Q: A loop tryptophan stands out in this site on a glutaredoxin family protein, and the binder is an antibody Fv.

The target sequence: MSEITLTLIGKPGCHLCDDAEAVVATVVKALPEQNIAVEELSIEDDKELFDSYWDQIPVLLINGKVHNYWRIDPERLTTALKELS

The starting antibody: VH: QVQLVQSGAEVKKPGASVKVSCKASGYTSTRYEIHWVRQAPGQGLEWMGTIFYGSGKPNYAQKFQGRVSMTRDTSTSTVYMELSSLRYEDTAVYYCARQDGYYDYDSSGSYIFAMQYWGQGTLVTVSS VL: QSVLTQPASVSGSPGQSITISCTGTSSDVGLLSYVSWYQQHPGKAPKLMIYEVSKRPSGVSSRFSGSKSGNTASLTISGLQAEDEADYYCFSEVNPDYLVFGGGTKLTVL

Structure prediction before any mutation:
């Protein structure tokens, strides 16, 4: 079964990161037929993540590829996920 | 007030390289992107790539991948775009443009995620 | 490949309203959710007029408004004035490695 992995990279206390989490949760909930795994990572926990993304968070990756920096549009994310299924 | 000042016009031969600078001044954070956009004579705007100023991480348009390099020097608040293996069709005005990024998350600032501040442009002429 | 299509030219008389379109392909639903619009007078750098579809930065006249419907974004200029005569470009992100301008629209004020 094909699995889509969403990786949301942020940090605690980041308001845009909280907004991005809410968008991802809403979109995933609206697509119950799809096999979607969501992981949330913090730049505070991983030096490689910090070095890569500190000035770009929140970052959403779809299967390891950057989808968006800073903000996530629910229509764009929904479309991208539907195209992968 | 943010200002972007670019280096002066250049004349280059085919096969050479050019390095254009873009220096920022004014009160500014380190959380922004610099886009490079060019415009050939009589033509539209063409996006070349972006560099995140803080990390120095670039994203290049596929058309320019392998010929373009974007770097920055935080000690002088300057971003550079270098285009190699120049051709006649690379004759254009080259612009740097700043897009503000995420502000400090302990403030409720409004963000403009668009190219709000532009340099004056740098004419690069490729001529034999 | 996603392409933003604009009319090559539009024209209007002083005081009228005009609209400049920017159309993506049907496969690019959501492409224009963050569209921005730039005005460029001859010999000058572009100026940001509209971002995120319909937002105006400080210092841009309320005569400029933006909207989106389906795969088409629109820039509307009301109360047309002579200084509005310029080239206008839409701009959007297809993905982080592919940001694209529309082909540009020359606005003539007659």
């Amino acid at each position: 079964m094909s699995e889509i992995t969403l990786t949301l990279i942020g940090k605690p206390g980041c308001h845009l990161c909280d907004d991005a989490e809410a968008v991802v949760a809403t979109v995933v909930k609206a697509l119950p037929e799809q096999n979607i795994a969501v992981e949330e990572l913090s730049i505070e926990d991983d030096k490689e993540l910090f070095d890569s993304y500190w000035d770009q968070i929140p970052v959403l990756l779809i299967n390891g590829k950057v989808h968006n920096y800073w903000r996530i549009d629910p229509e764009r994310l929904t479309t991208a996920l539907k195209e992968l299924s | 007030q943010v200002q972007l000042v670019q280096s002066g016009a250049e004349v280059k031969k085919p096969g050479a390289s050019v390095k254009v600078s873009c220096k920022a001044s004014g009160y500014t954070s380190t959380r922004y992107e610099i886009h490079w956009v060019r415009q050939a004579p009589g033509q539209g705007l063409e996006w070349m790539g972006t560099i995140f100023y803080g990390s120095g991480k670039p994203n290049y348009a596929q058309k320019f991948q392998g010929r373009v390099s974007m770097t920055r020097d935080t000690s002088t608040s300057t971003v550079y775009m270098e285009l190699s293996s120049l051709r006649y069709e690379d004759t254009a005005v080259y612009y740097c443009a700043r897009q503000d990024g995420y502000y400090d998350y302990d403030s409720s600032g409004s963000y403009i995620f668009a190219m709000q501040y532009w340099g004056q442009g740098t004419l690069v002429t490729v001529s034999s | 490949q996603s392409v933003l299509t604009q009319p090559a030219s539009v024209s209007g008389s002083p005081g009228q309203s005009i609209t400049i379109s920017c159309t993506g392909t049907s496969s690019d639903v959501g492409l224009l959710s963050y569209v921005s619009w730039y005005q460029q007078h001859p010999g000058k750098a572009p100026k940001l007029m509209i971002y995120e579809v319909s937002k105006r930065p400080s210092g841009v006249s309320s005569r400029f408004s933006g909207s989106k419907s389906g795969n088409t974004a629109s820039l509307t200029i009301s109360g047309l004035q002579a200084e509005d005569e310029a080239d206008y470009y839409c701009f959007s992100e297809v993905n982080p490695d592919y940001l694209v301008f529309g082909g540009g629209t020359k606005l003539t004020v007659l």

How should I read the results?

A: All structures and outcomes come from computer prediction, with no experiment to confirm them. Numbering runs sequentially along each chain, without an antibody scheme.

Q: What happens with heavy-chain p.Phe52Leu plus light-chain p.Leu99Arg?

A: Phe52 rests against target Asp55, Gln56, Tyr69 and Trp70, while Leu99 has no lasting contact. The modelled interaction gets much stronger, making this the working design. Leu52 keeps Gln56 and Trp70, and both Arg99 and heavy-chain Glu33 now hydrogen-bond to target Tyr69. That polar network may help, but this design cannot separate the replacements.

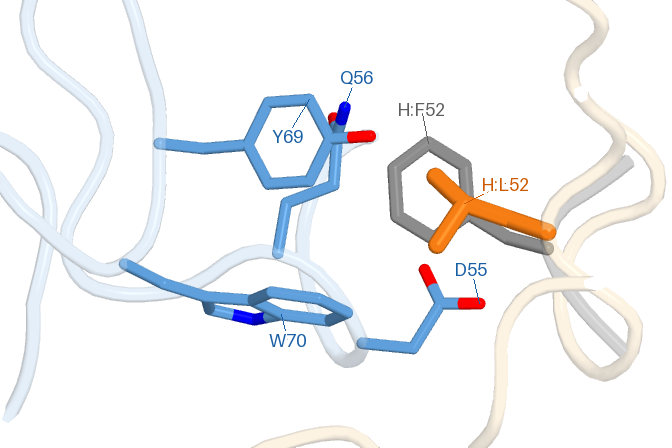
Heavy-chain p.Phe52Leu beside target Asp55, Gln56, Tyr69 and Trp70, with the old side chain gray, the new orange and the target blue. In every panel, a dashed line is a polar contact in that particular model; some don't hold up in repeat predictions, and the text doesn't count them.

Q: And heavy-chain p.Glu33Asp?

A: Besides bonding to target Tyr69, Glu33 lies against its ring and Trp70. The modelled interaction gets far weaker, so Glu33 stays. No reliable binding arrangement emerges; aspartate keeps the charge but probably lacks the reach.

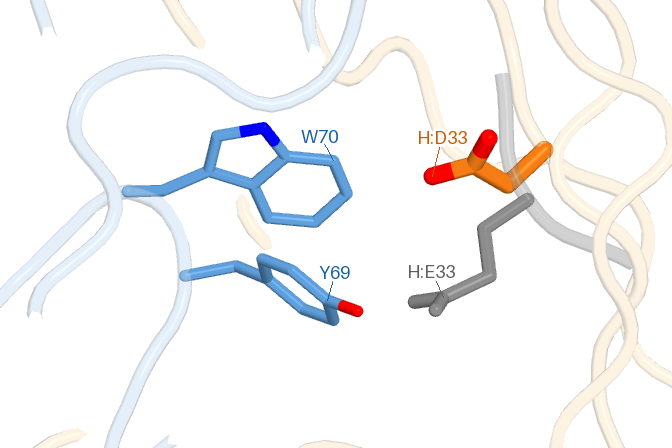
Heavy-chain p.Glu33Asp with target Tyr69 and Trp70.

Q: What about heavy-chain p.Leu52Pro with p.Tyr102Ile?

A: Leu52 meets target Gln56 and Trp70; Tyr102 contacts Cys14, Leu16 and Trp70 and bonds to the backbone of His15 and Leu16. Together they make the modelled interaction much weaker and are dropped. The antibody's placement becomes uncertain. Proline may distort its loop and isoleucine lacks a polar tip, but either could be responsible.

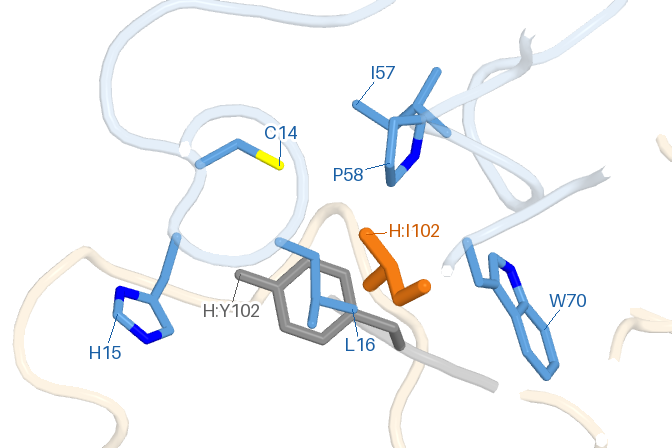
Heavy-chain p.Tyr102Ile near target Cys14, His15, Leu16 and Trp70.

Q: How do light-chain p.Glu93Gln and p.Val94Gln fare together?

A: Glu93 forms a salt bridge with target Arg71, and both residues bond through their backbones to Arg76. The modelled interaction is about unchanged, and neither is kept. Gln93 loses steady contact while Gln94 adds a backbone bond to target Asn68, so losses and gains may cancel.

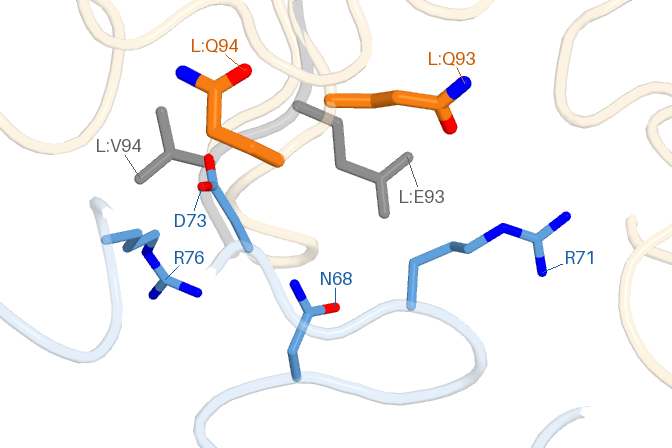
Light-chain p.Glu93Gln and p.Val94Gln with target Asn68, Arg71, Asp73 and Arg76.

Q: And light-chain p.Val94Glu alone?

A: Val94 offers only its backbone bond to target Arg76. This time the modelled interaction gets stronger, and Glu94 joins the working design. It adds a backbone bond to Asn68 and leans on Arg76, which light-chain Asn95 now also engages. A long acidic side chain plausibly suits that arginine, although no salt bridge appears here.

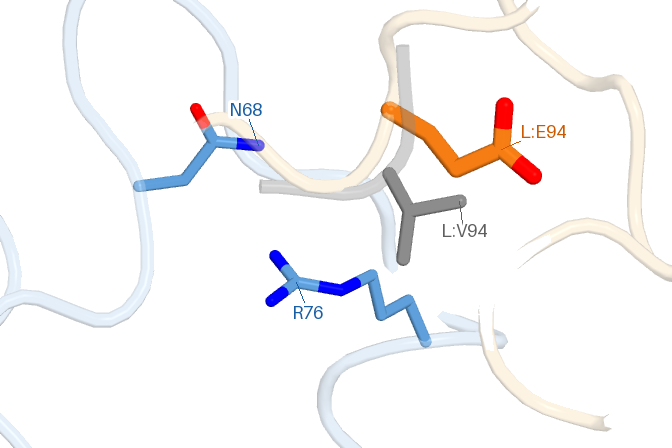
Light-chain p.Val94Glu with target Asn68 and Arg76.

Q: What does light-chain p.Asp97Lys do?

A: Asp97 just grazes target Lys65 and Val66. Reversing its charge weakens the modelled interaction, so aspartate remains. Lys97 finds no steady partner, and repulsion from Lys65 is a possible cause.

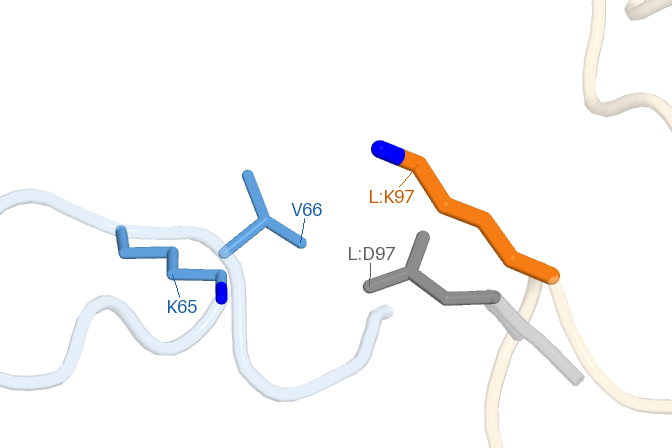
Light-chain p.Asp97Lys near target Lys65 and Val66.

Q: How about light-chain p.Tyr34Glu?

A: Tyr34 lies against target Arg71 and Asp73 and bonds to the Asp73 backbone. The modelled interaction becomes far weaker, and tyrosine is retained. Glu34 forms a salt bridge with Arg71 but also sits near the negative Asp73. A neutral ring apparently serves these oppositely charged neighbours better.

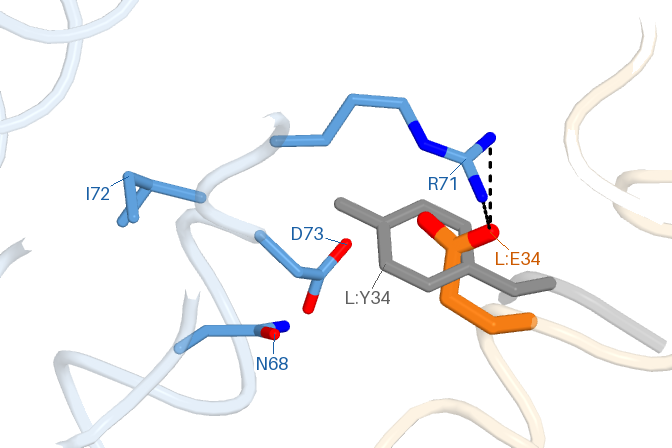
Light-chain p.Tyr34Glu with target Asn68, Arg71, Ile72 and Asp73.

Q: What follows from light-chain p.Arg99Gly?

A: Arg99 hydrogen-bonds to target Tyr69. Without it the modelled interaction gets much weaker, so it stays. Gly99 makes no lasting contact, and heavy-chain Glu33 stops resting on Tyr69. Despite new contacts nearby, the arginine seems important for organising this patch.

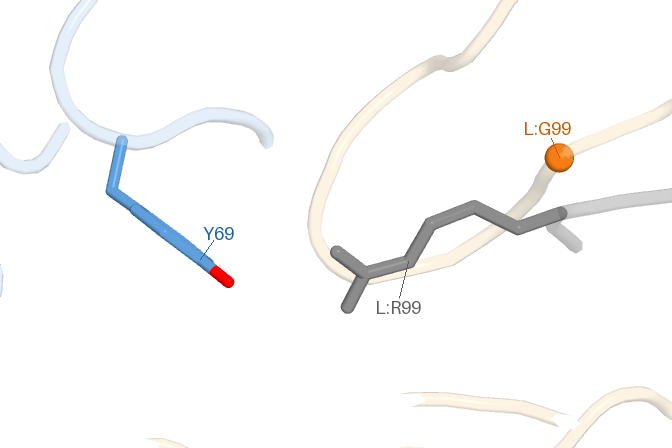
Light-chain p.Arg99Gly with target Tyr69.

Q: And heavy-chain p.Tyr102Asn?

A: Tyr102 touches target Cys14 and Leu16 and bonds to the His15 backbone. A stronger modelled interaction results, and the working design takes Asn102. It keeps Leu16 and bonds to the Ile57 backbone, while heavy-chain Tyr105 settles against target Lys11 and Cys14. The smaller polar residue may let the loop fit better, even though salt bridges to target Lys11 and Arg71 are lost.

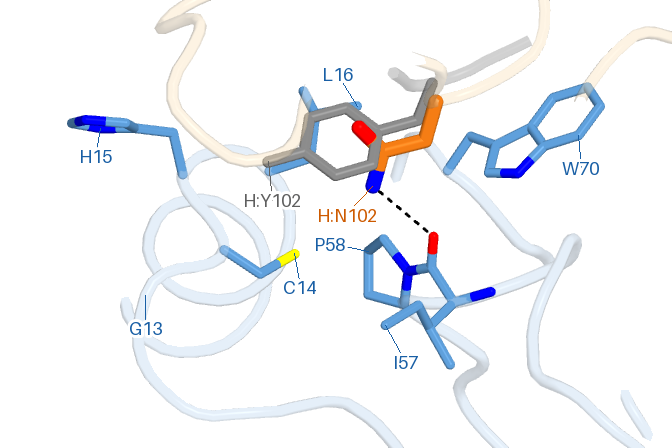
Heavy-chain p.Tyr102Asn near target Cys14, His15, Leu16 and Ile57.

Q: What comes of heavy-chain p.Leu52Tyr?

A: Leu52 now nestles against target Asp55, Gln56 and Trp70. With tyrosine, the modelled interaction gets far weaker, so leucine stays. Tyr52 touches the same residues, but heavy-chain Gly54 loses its bond to Asp55 and heavy-chain Glu33 its packing on target Tyr69. The larger ring probably crowds its neighbours.

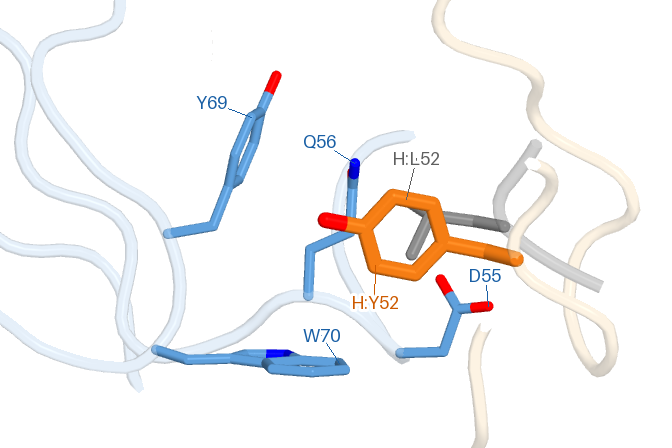
Heavy-chain p.Leu52Tyr with target Asp55, Gln56, Tyr69 and Trp70.

Q: What about heavy-chain p.Gly101Tyr?

A: Gly101 only brushes target Trp70. The replacement greatly weakens the modelled interaction and is discarded. Tyr101 reaches Trp70 and bonds to the Asp55 backbone, but heavy-chain Arg31 leaves target Trp54 and Asp55, and heavy-chain Glu33 no longer rests on Tyr69. The added bulk seems to displace existing contacts.

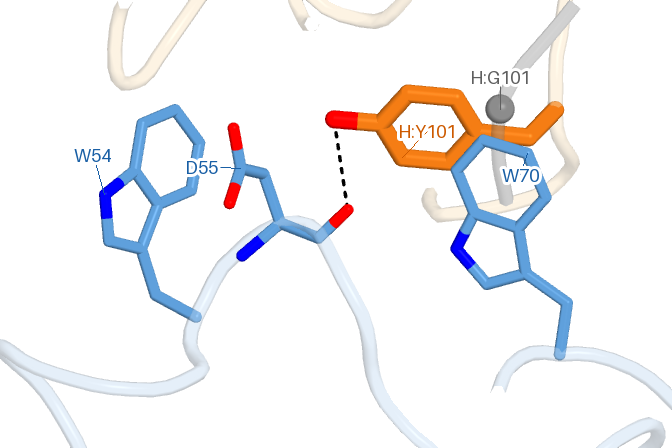
Heavy-chain p.Gly101Tyr with target Trp54, Asp55 and Trp70.

Q: And heavy-chain p.Glu33Tyr?

A: Glu33 still bonds to target Tyr69 and lies against it and Trp70. The modelled interaction is much weaker, leaving the working design as it is. No dependable arrangement is predicted. Taken with the aspartate result, this suggests the position needs glutamate's particular length and polar tip.

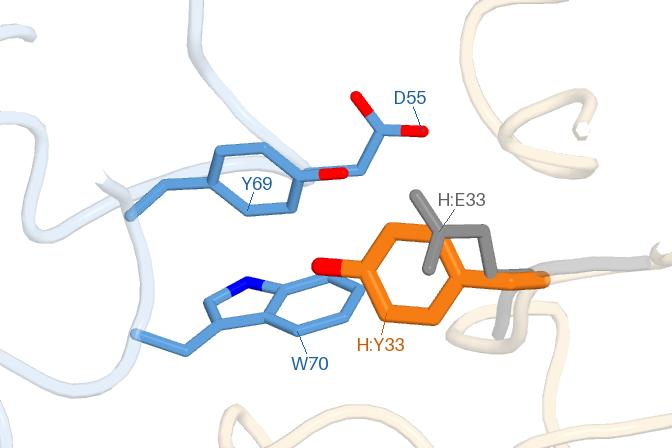
Heavy-chain p.Glu33Tyr laid onto the earlier design's pose, with target Asp55, Tyr69 and Trp70.

Q: How does heavy-chain p.Leu52Thr with p.Gly54Trp turn out?

A: Leu52 contacts target Asp55, Gln56 and Trp70, and the Gly54 backbone bonds to Asp55. The pair leaves the modelled interaction far weaker and is set aside. The complex cannot be placed with confidence. Threonine may offer too little packing, or tryptophan may overfill the turn.

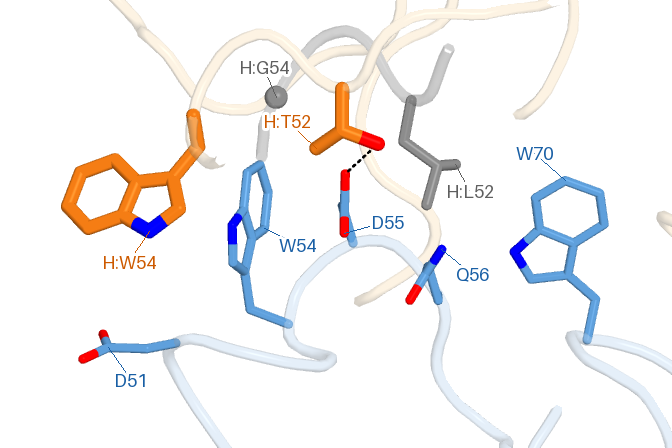
Heavy-chain p.Leu52Thr and p.Gly54Trp near target Trp54, Asp55, Gln56 and Trp70.

Q: What of heavy-chain p.Asn102Tyr with p.Phe113Leu?

A: Asn102 touches target Leu16 and bonds to the Ile57 backbone; Phe113 spans Leu16, Trp70 and Arg71. The modelled interaction weakens sharply, so neither is adopted. Tyr102 lacks the Ile57 bond, Leu113 misses Leu16, and heavy-chain Tyr105 leaves target Lys11 and Cys14. Tyrosine at 102 already compares poorly with asparagine, so leucine's share is unclear.

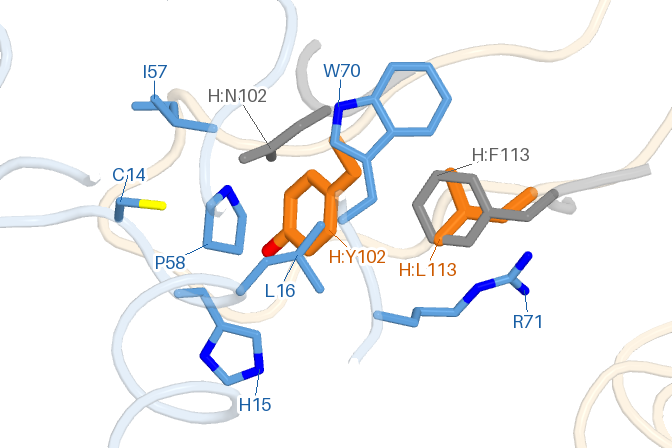
Heavy-chain p.Asn102Tyr and p.Phe113Leu near target Leu16, Ile57, Trp70 and Arg71.

Q: And light-chain p.Pro96Ser?

A: Pro96 sits against target Asn68 and Tyr69. Serine makes the modelled interaction weaker, and proline stays. Ser96 merely skims Val66 and His67, while light-chain Glu94 and Asn95 lose contacts with target Arg76. Proline's rigidity probably holds this loop in position.

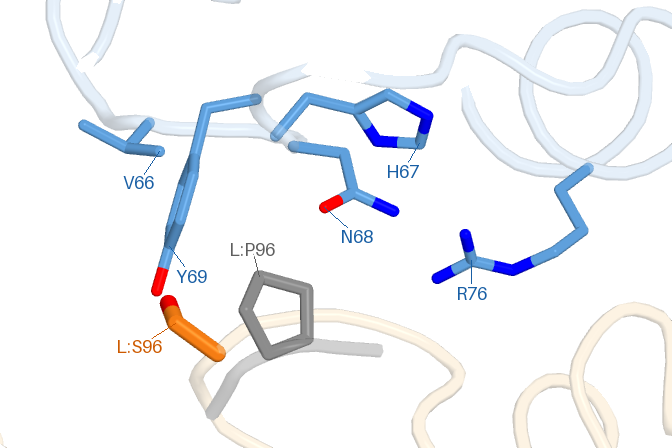
Light-chain p.Pro96Ser near target Val66, His67, Asn68, Tyr69 and Arg76.

Q: What does heavy-chain p.Ser107Gly do?

A: Ser107 has only glancing contact with target His15. The modelled interaction holds roughly level, and the working design keeps serine. Gly107 bonds to His15 through its backbone, but the serine side chain appears to matter little.

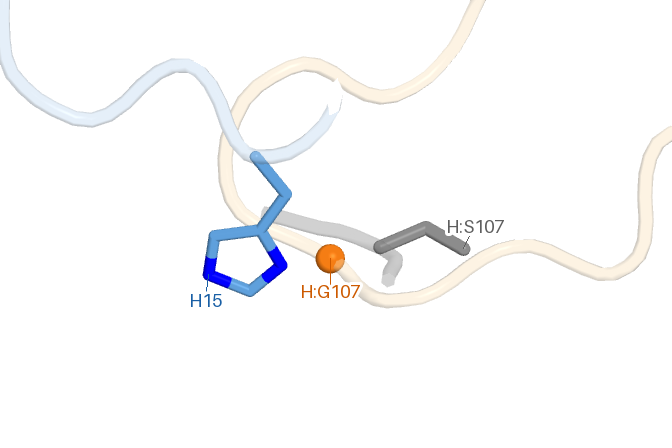
Heavy-chain p.Ser107Gly with target His15.

Q: How about light-chain p.Ser33Tyr?

A: Ser33 hydrogen-bonds to target Asp73. The modelled interaction gets weaker, so serine remains. Tyr33 spreads over Asp73, Glu75 and Arg76, but the bond disappears and light-chain Leu31 loses Glu75. Broader contact apparently fails to replace a well-placed hydroxyl.

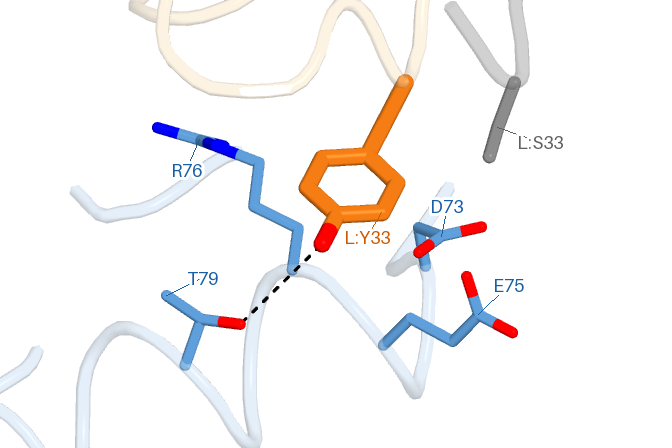
Light-chain p.Ser33Tyr with target Asp73, Glu75, Arg76 and Thr79.

Q: Which design is best overall?

A: It carries heavy-chain p.Phe52Leu and p.Tyr102Asn with light-chain p.Val94Glu and p.Leu99Arg. Its modelled interaction is much stronger than the starting antibody's, and its interface is confidently predicted.

Its sequence: VH: QVQLVQSGAEVKKPGASVKVSCKASGYTSTRYEIHWVRQAPGQGLEWMGTILYGSGKPNYAQKFQGRVSMTRDTSTSTVYMELSSLRYEDTAVYYCARQDGNYDYDSSGSYIFAMQYWGQGTLVTVSS VL: QSVLTQPASVSGSPGQSITISCTGTSSDVGLLSYVSWYQQHPGKAPKLMIYEVSKRPSGVSSRFSGSKSGNTASLTISGLQAEDEADYYCFSEENPDYRVFGGGTKLTVL

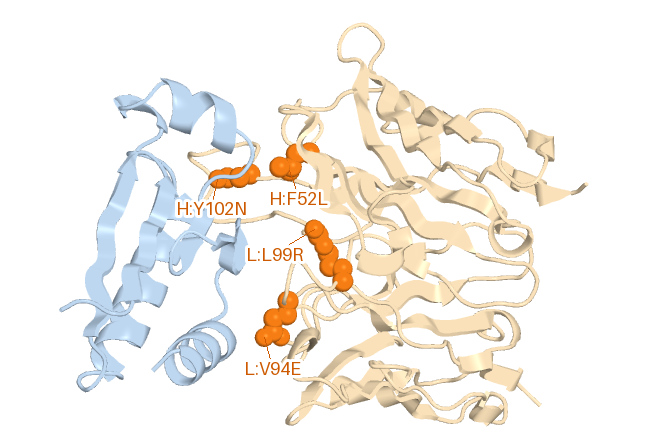
The whole final complex, with the target pale blue, the binder pale orange and side chains differing from the start as orange spheres.

Q: What does this target want from a binder?

A: Around target Tyr69 and Trp70, the predictions favor long polar partners at heavy-chain Glu33 and light-chain Arg99, a medium hydrophobic side chain at heavy-chain Leu52, and room left by heavy-chain Gly101. Near target Leu16 and Ile57, they favor the compact polar heavy-chain Asn102, with heavy-chain Phe113 lying across Leu16, Trp70 and Arg71.

Along target Arg71, Asp73 and Arg76, they favor a neutral ring at light-chain Tyr34, a small hydroxyl at Ser33 and an acid at Glu94, supported by the rigid Pro96 of the same chain.

They disfavor extra bulk at heavy-chain 33, 52 and 101, shortening heavy-chain Glu33 or light-chain Arg99, and like charges beside target Asp73 or Lys65. A new contact is predicted to be worth little when it disrupts those already in place.